Supplementary Note: Sequential Side-Chain Swaps in a Nanobody Directed at a CVNH Domain Protein

The target is a CVNH domain protein from Ceratobasidium sp. AG-Ba, and the chain used here may be one domain of it: MSFSRNSRNIHLEGDATLVAECERAGGRGFANSTLNLNTCLGNIDGSFKWGQTDYSLTALNVRLEGTVLKARLQRAESAAEFKESQVNLDDHIENHNGQLRYTP
The binder is a nanobody, and the first working design is: EVQLVESGGGVVQPGGSLRLSCAASGSVIGIRYMAWYRQAPGKQRELVALINYYGNTISADSVKGRFTISRVNAKDTVYLQMNSLRPEDTALYYCYMVTAEGDDYDVYWGQGTLVTVSS

Backbone model:
Amino acid sequence: MSFSRNSRNIHLEGDATLVAECERAGGRGFANSTLNLNTCLGNIDGSFKWGQTDYSLTALNVRLEGTVLKARLQRAESAAEFKESQVNLDDHIENHNGQLRYTP
Amino acid sequence: EVQLVESGGGVVQPGGSLRLSCAASGSVIGIRYMAWYRQAPGKQRELVALINYYGNTISADSVKGRFTISRVNAKDTVYLQMNSLRPEDTALYYCYMVTAEGDDYDVYWGQGTLVTVSS
Repeated sequence: MSFSRNSRNIHLEGDATLVAECERAGGRGFANSTLNLNTCLGNIDGSFKWGQTDYSLTALNVRLEGTVLKARLQRAESAAEFKESQVNLDDHIENHNGQLRYTP
Repeated sequence: EVQLVESGGGVVQPGGSLRLSCAASGSVIGIRYMAWYRQAPGKQRELVALINYYGNTISADSVKGRFTISRVNAKDTVYLQMNSLRPEDTALYYCYMVTAEGDDYDVYWGQGTLVTVSS
């Protein structure tokens, strides 16, 4: 279930903090919620990988366009090489009663 | 020209400690992160530890709890404190730095400092 269906003001603070206003269960208004994406996204050889950690430490030019996180990620095979990569946060981020959560 | 200069390598007995340092020559703008890599004979170069400009760090599993990367804020100097050294830590240790300004980035490697852990 994608969080964007019932969340608003979706943006990134810094290189890794997802911020949104998320609707509570039962239509009880919206809650401000944050999620540190470094807890659930990593950089594996220049590609975003769900279930890994700390993608932002080896990333350049991190930005969020809609729900799509974009960055240049350092390659493991060549540490001087960075690959432009992206991942759609709707694929694994959900709104659980006003709270952003990573779902494997 | 920006150059990375490592120091602090040497020969040490198992269980010993060393502190590596790396300084950038000249004025450096836009440091995103600095790291230590190492390469043992017959092996691929591998990440040892990394510190970004926020001070967040990553360490390789093989050195967690024994090695600590650090730097002084607003300085272009990074340190690697290496404790409880083992023979398998023997390698050439390289300093690494990434800078970025706008859409441009640059990568810098040091020439390496040798660490030998033997009795």
All structures and binding effects described here are computed predictions; none has been measured in a laboratory.

Round 1 tests Asn56Ala + Ile58Val + Val107Asn, with residues numbered sequentially along each chain. In the working design, Asn56 and Ile58, both in CDR2, pack on the target's Leu57, while Val107 in CDR3 packs on the target's Ala80. With all three swaps in place, predicted binding is far weaker, and the working design stays as it is. The model settles on no reliable placement for the variant, so its new contacts cannot be read. One plausible factor is the polar Asn107 replacing a hydrophobic side chain beside Ala80, but the three effects cannot be separated.

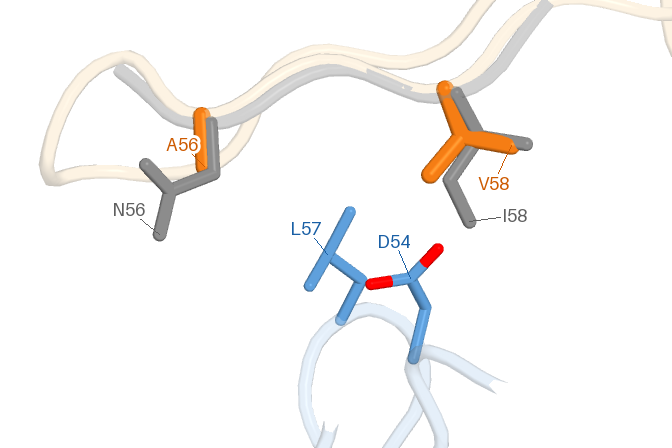
Close-up of Asn56Ala and Ile58Val laid onto the earlier design's pose, with the old side chains in gray, the new ones in orange and the target's Asp54 and Leu57 in blue. In every panel, a dashed line is a polar contact in that particular model; a bond that most other predictions lack is treated as absent in the text.

Round 2 makes a single swap, Tyr105Gln, in CDR3. Tyr105 packs against the target's Leu60 and Phe82. Predicted binding becomes far weaker with Gln here, so Tyr105 is kept. The variant has no trustworthy pose to inspect. A likely reason is that Gln lacks the aromatic ring that Tyr lays against two hydrophobic target residues.

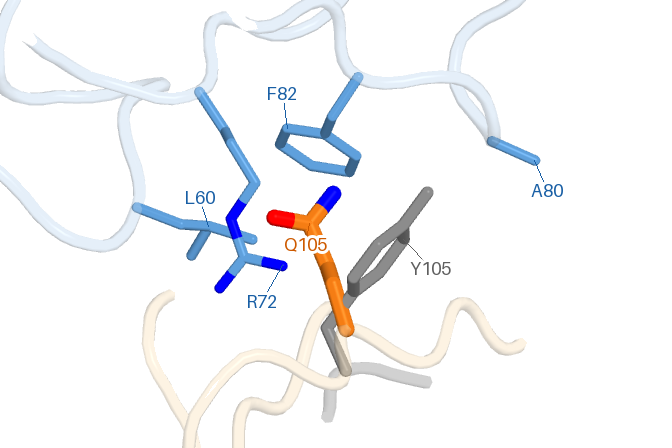
Close-up of Tyr105Gln laid onto the earlier design's pose, with the target's Leu60, Arg72, Ala80 and Phe82.

Round 3 turns to CDR1 with Tyr33Met. Tyr33 packs on the target's Thr58, Gln74 and Phe82 and also hydrogen-bonds to Gln74. The swap gives stronger predicted binding, and Met33 enters the working design. Met33 still packs on Thr58 and Phe82 but gives up both contacts with Gln74. Elsewhere, the binder's Tyr54 now packs on the target's Asp15, and Tyr105 gains a hydrogen bond to the backbone of Phe82. The gain may reflect a better match between a fully hydrophobic side chain and this patch, with the new contacts nearby perhaps helping too.

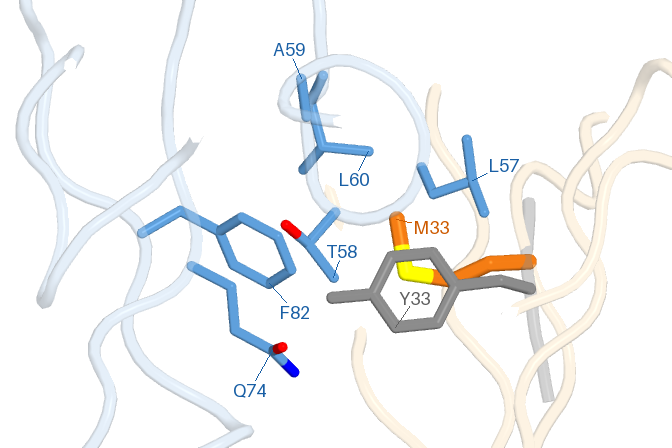
Close-up of Tyr33Met with the target's Leu57, Thr58, Ala59, Leu60, Gln74 and Phe82.

Round 4 tries Tyr96Ile in CDR3. Tyr96 packs on the target's Ala79 and hydrogen-bonds to both the side chain of Gln74 and the backbone of Ala79. Predicted binding drops to far weaker, and the working design keeps Tyr96. Ile96 holds no lasting contact with the target. The binder's Tyr37 also loses its hydrogen bond to Gln74, and Leu50 no longer packs on Leu57; new packing by Met33 on Ala59 and by Tyr105 on Arg72 does not make up for this. Ile has no polar group to replace the hydrogen bonds of Tyr, which probably accounts for much of the loss.

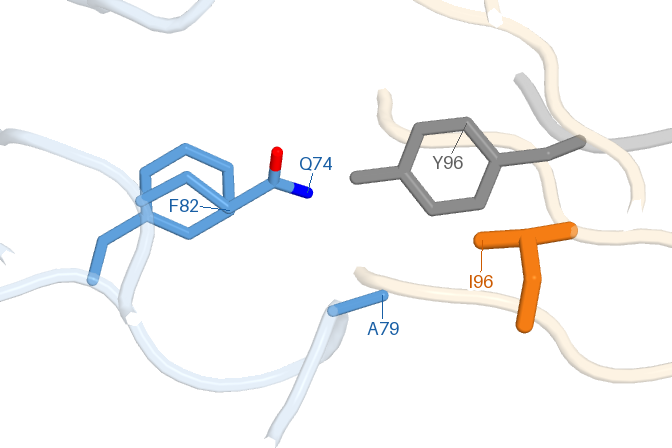
Close-up of Tyr96Ile with the target's Gln74, Ala79 and Phe82.

Round 5 combines Asn56Ile + Thr57Ile + Val107Thr. Asn56 packs on the target's Leu57, its neighbor Thr57 only grazes the same residue, and Val107 packs on Ala80. The outcome is far weaker predicted binding, and none of the three swaps is kept. No dependable pose emerges, so the contacts leave the cause open. Two added hydrophobic side chains near Leu57 are evidently not enough to offset whatever the set disturbs.

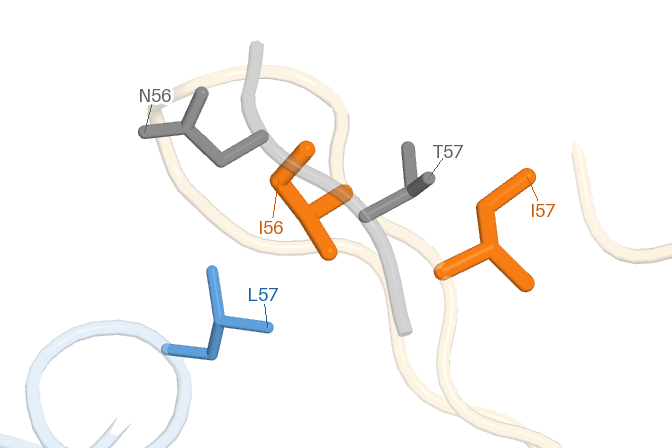
Close-up of Asn56Ile and Thr57Ile with the target's Leu57.

Round 6 brings together Tyr54Trp in CDR2 and Val98Thr + Gly102Ile in CDR3. Tyr54 packs on the target's Gly14 and Asp15, Val98 packs on Leu60 and Phe82, and Gly102 has no lasting target contact. Predicted binding is again far weaker, and the working design is unchanged. The variant's placement is too uncertain to interpret. Thr98 is more polar than Val where the target is hydrophobic, which may contribute, though the larger side chains at positions 54 and 102 could matter as much.

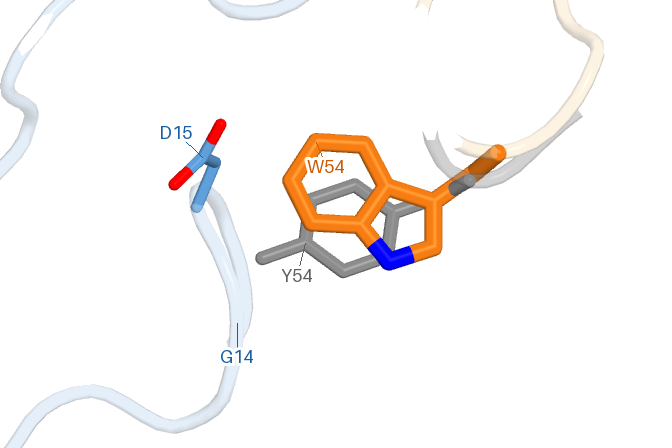
Close-up of Tyr54Trp with the target's Gly14 and Asp15.

Round 7 tests Leu50Phe + Asp104Leu + Tyr105Arg. Leu50 packs on the target's Leu57, and Asp104 makes only slight contact with Arg72. Tyr105 packs on Leu60 and Phe82 and hydrogen-bonds to the backbone of Phe82. This set leaves predicted binding far weaker, and the working design carries on without it. Again the model offers no pose it can stand behind. Arg105 would put a positive charge where an aromatic ring meets hydrophobic residues, with the target's own Arg72 close by; that is a reasonable suspect, but not an isolated one.

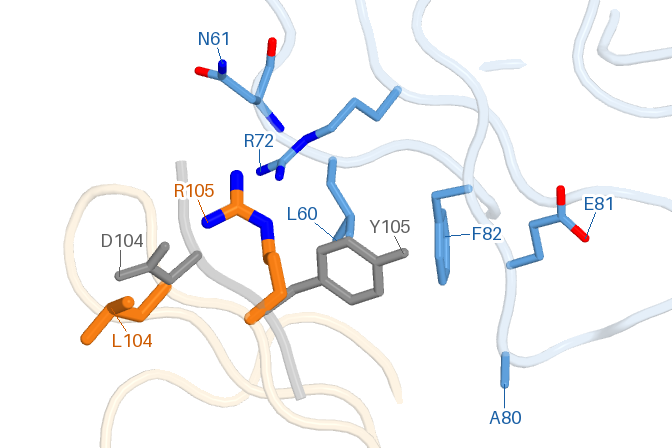
Close-up of Asp104Leu and Tyr105Arg laid onto the earlier design's pose, with the target's Leu60, Asn61, Arg72, Ala80, Glu81 and Phe82.

Round 8 applies Asn52Val + Ile58Phe + Val107Tyr. Asn52 packs on the target's Leu57, Ile58 on Asp54 and Leu57, and Val107 on Ala80. Predicted binding is far weaker with the three together, so all of them are dropped. Without a confident structure, the contacts cannot show which swap does the harm. Phe58 and Tyr107 are both much larger than the residues they replace, and crowding is one possible explanation.

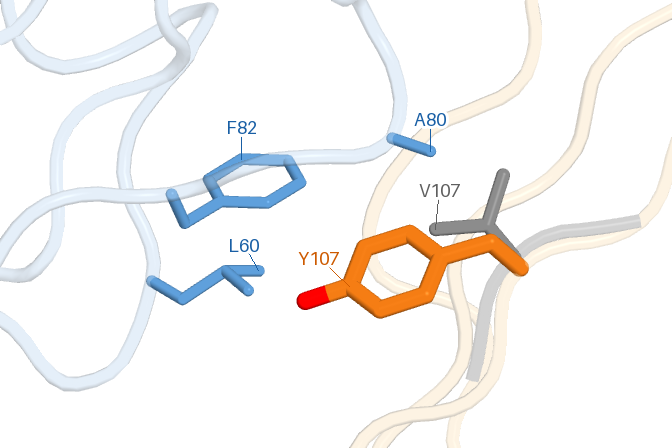
Close-up of Val107Tyr laid onto the earlier design's pose, with the target's Leu60, Ala80 and Phe82.

Round 9 joins Asn52Ser + Tyr96Asp + Tyr105Ile. Asn52 packs on the target's Leu57. Tyr96 hydrogen-bonds to Gln74 and to the backbone of Ala79 while packing on Ala79, and Tyr105 packs on Leu60 and Phe82 with a hydrogen bond to the backbone of Phe82. The computed result is far weaker binding, and the working design remains the same. No reliable pose is found. The set removes two aromatic side chains at once, the likeliest source of the loss, though their shares cannot be divided.

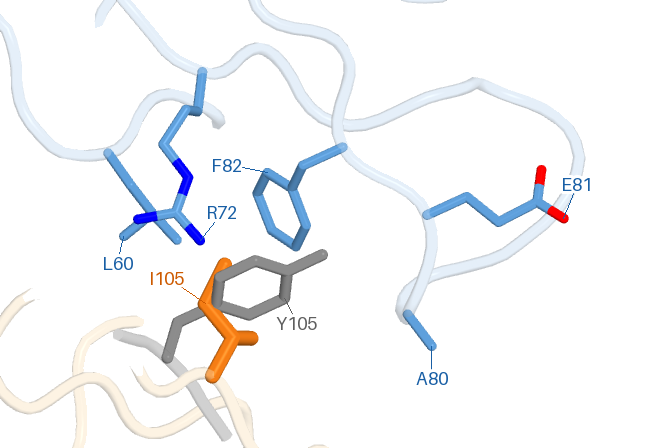
Close-up of Tyr105Ile with the target's Leu60, Arg72, Ala80, Glu81 and Phe82.

Round 10 tests Met33Ile + Tyr54Arg + Ile58Arg. Met33 packs on the target's Thr58 and Phe82, Tyr54 on Gly14 and Asp15, and Ile58 on Asp54 and Leu57. Predicted binding is stronger, and all three swaps join the working design. Ile33 keeps the packing of Met33. Arg54 touches Gly14 and Asp15 only lightly, and Arg58 still packs on Leu57. The binder's Tyr53 gains a hydrogen bond to Asp15 and Tyr105 packs on Arg72, while Asn56 loses its firm packing on Leu57. Two positive charges near the target's Asp15 and Asp54 may help by attraction, but no salt bridge appears in the model, and the three contributions remain unseparated.

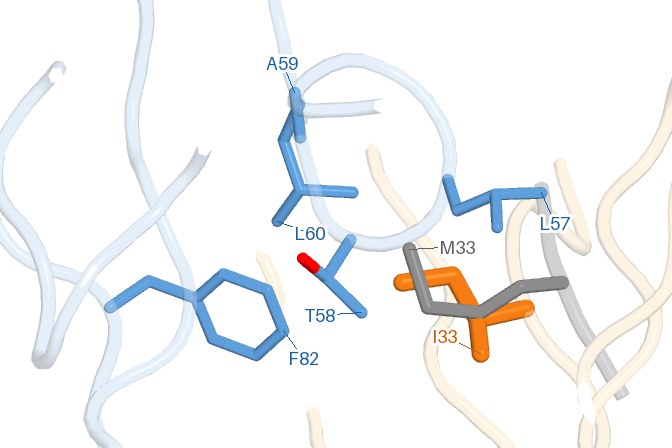
Close-up of Met33Ile with the target's Leu57, Thr58, Ala59, Leu60 and Phe82.

Round 11 makes one swap, Val98Met, in CDR3. Val98 packs on the target's Leu60 and Phe82. With Met here, predicted binding is far weaker, and Val98 stays. Met98 nevertheless packs on the same two residues, and Tyr105 even gains a hydrogen bond to the backbone of Ala80. The one listed loss is the hydrogen bond from the binder's Tyr37 to Gln74. That seems too little to explain so large a drop; the longer Met side chain may fit less well here, but the contacts do not settle it.

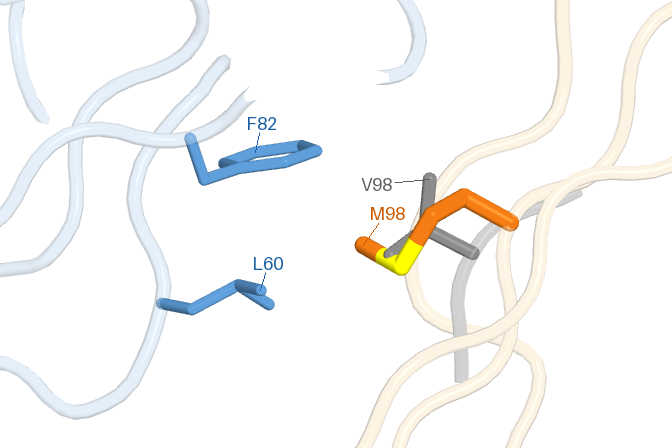
Close-up of Val98Met with the target's Leu60 and Phe82.

Round 12 tries Asn52Asp + Arg54Tyr + Arg58Ile, the last two restoring residues the design carried earlier. Asn52 packs on the target's Leu57, Arg54 lightly touches Gly14 and Asp15, and Arg58 packs on Leu57. Predicted binding turns far weaker, and the working design keeps all three of its residues. The pose is not reliable enough to yield contacts. The set removes two positive charges and adds a negative one near an acidic part of the target, so unfavorable charge is a sensible inference for the group as a whole.

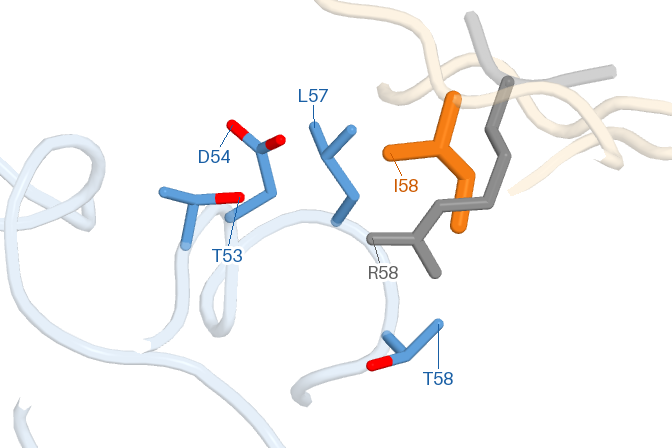
Close-up of Arg58Ile with the target's Thr53, Asp54, Leu57 and Thr58.

Round 13 isolates Asn56Ala in CDR2. In the current working design, Asn56 makes only slight contact with the target's Leu57. Predicted binding is about the same, and Asn56 is retained. Ala56 touches Leu57 just as lightly, while the binder's Leu50 gains packing on Thr58. With so little contact at stake, a small change is unsurprising. It also hints that the loss in the first round came mainly from its other swaps, although the surrounding design has since changed.

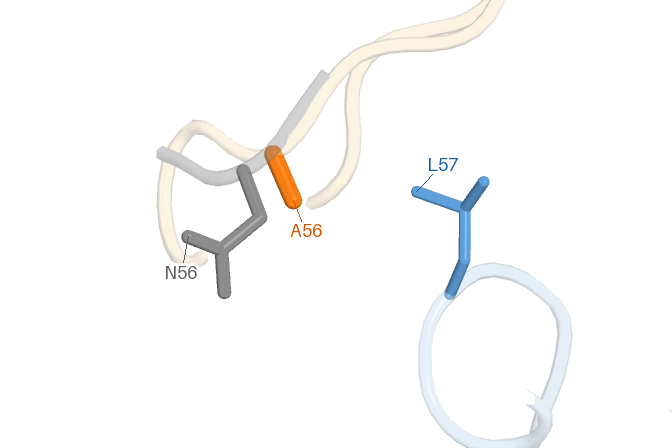
Close-up of Asn56Ala with the target's Leu57.

Round 14 tests Asp103Glu in CDR3. Asp103 hydrogen-bonds to the target's Asn61 through its side chain and to Arg72 through its backbone. Predicted binding is essentially unchanged, and the working design keeps Asp103. Glu103 only brushes Asn61 and Arg72, with neither hydrogen bond retained. The negative charge is preserved, which may be why the lost bonds cost so little.

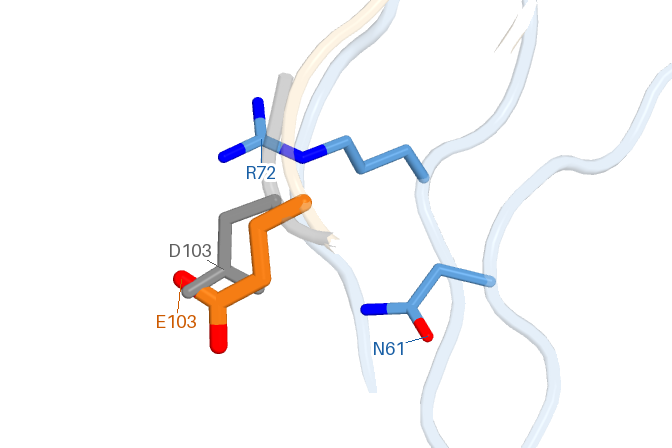
Close-up of Asp103Glu with the target's Asn61 and Arg72.

Round 15 combines Arg54Asn + Tyr96Lys + Gly102Ala. Arg54 lightly touches the target's Gly14 and Asp15, Gly102 lightly touches Asn61, and Tyr96 both packs on Ala79 and hydrogen-bonds to Gln74 and the backbone of Ala79. Predicted binding is far weaker, and the set is not adopted. Lys96 keeps both hydrogen bonds but not the packing on Ala79, and the binder's Tyr37 loses its bond to Gln74. Asn54 and Ala102 still make slight contacts. The missing aromatic ring at position 96 is a likely contributor, though the lost charge at position 54 could also count.

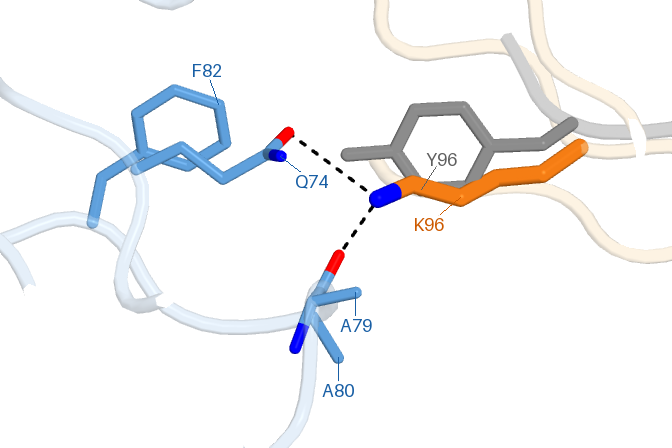
Close-up of Tyr96Lys with the target's Gln74, Ala79, Ala80 and Phe82.

Round 16 joins Ile33His + Arg58Ile + Val98Ala. Ile33 packs on the target's Thr58 and Phe82, Arg58 on Leu57, and Val98 on Leu60 and Phe82. The set yields far weaker predicted binding, leaving the working design as before. No firm pose results. His33 is more polar and Ala98 smaller than the residue each replaces, so reduced hydrophobic packing around Phe82 is a fair inference, with the loss of Arg58 as a further candidate.

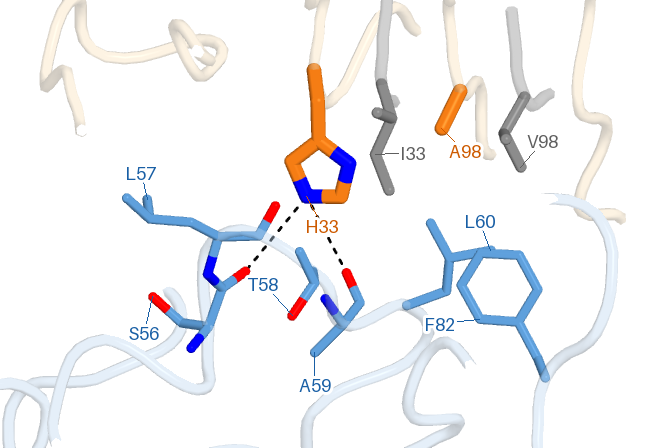
Close-up of Ile33His and Val98Ala with the target's Ser56, Leu57, Thr58, Ala59, Leu60 and Phe82.

Round 17 tests Leu50Glu + Asn56Ser + Asp103Glu. Leu50 packs on the target's Leu57, Asn56 barely reaches that residue, and Asp103 bonds to Asn61 and Arg72 as before. Predicted binding is far weaker, and the working design does not change. The model cannot place the variant with confidence. Since Asp103Glu alone makes little difference, suspicion falls on the charged Glu50 facing the hydrophobic Leu57, although Asn56Ser has not been tested by itself.

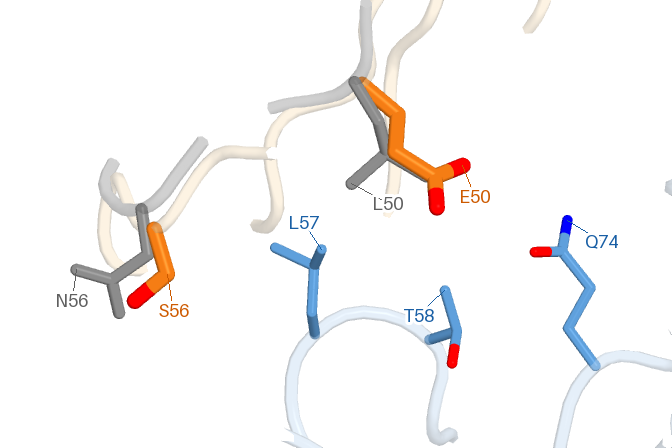
Close-up of Leu50Glu and Asn56Ser with the target's Leu57, Thr58 and Gln74.

Round 18 places a large side chain in CDR3 with Gly102Tyr. Gly102 has only slight contact with the target's Asn61. Predicted binding is about the same, and Gly102 stays. Tyr102 lightly touches Asn61 and Arg72 without packing firmly on either, which fits the small effect.

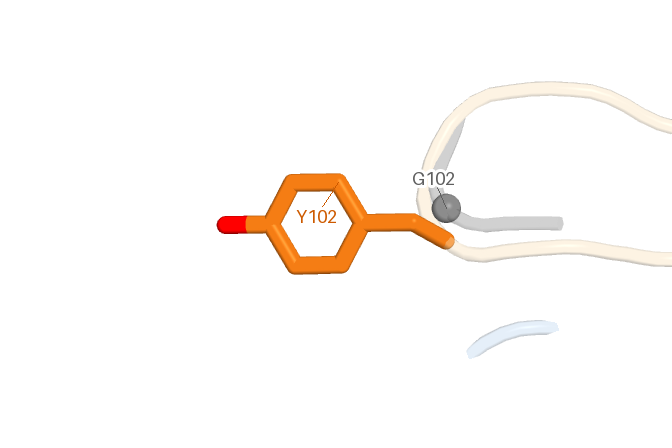
Close-up of Gly102Tyr, where no target residue is close enough to be drawn.

The best design overall is the one reached in round 10, which differs from the start by Tyr33Ile + Tyr54Arg + Ile58Arg and has far stronger predicted binding than the starting design: EVQLVESGGGVVQPGGSLRLSCAASGSVIGIRIMAWYRQAPGKQRELVALINYRGNTRSADSVKGRFTISRVNAKDTVYLQMNSLRPEDTALYYCYMVTAEGDDYDVYWGQGTLVTVSS

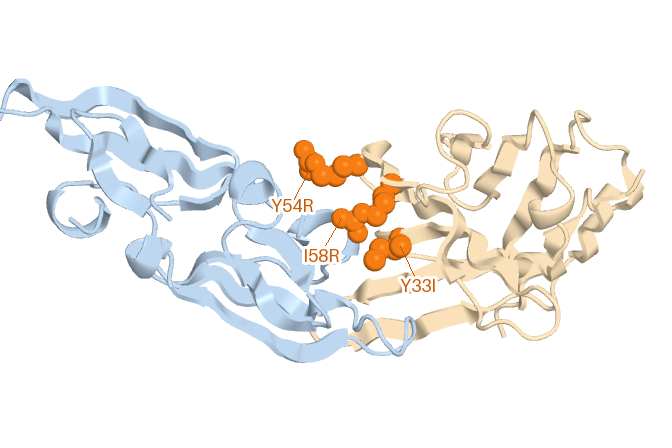
The whole final complex, with the target in pale blue, the binder in pale orange and the side chains that differ from the start shown as orange spheres.

Taken together, the predictions favor a binder that covers the target's Leu57, Leu60, Ala79, Ala80 and Phe82 with well-fitted, mostly hydrophobic side chains, while keeping hydrogen bonds to Gln74. Position 96 favors Tyr, which combines packing with hydrogen bonding: Ile alone is far weaker, and Asp and Lys fall in losing sets. Position 105 also favors Tyr; Gln alone is far weaker, and Arg and Ile fare no better in combination. Position 98 favors Val, since even Met, which keeps the same packing, is predicted to be far weaker. Position 33 suits a hydrophobic side chain, with Met supported on its own and Ile only as part of a set.

Near the target's Asp15 and Asp54, Arg at positions 54 and 58 looks favorable, but only combinations support this. Leu50, Asn52 and Val107 are also best left alone, with the same caution, because every swap tried there was grouped with others. Positions 56, 102 and 103 are more forgiving: Asn56Ala, Gly102Tyr and Asp103Glu each change little alone. The main things to avoid are replacing the Tyr residues at 96 and 105, altering Val98, and placing negative charge beside Leu57 or the target's acidic residues.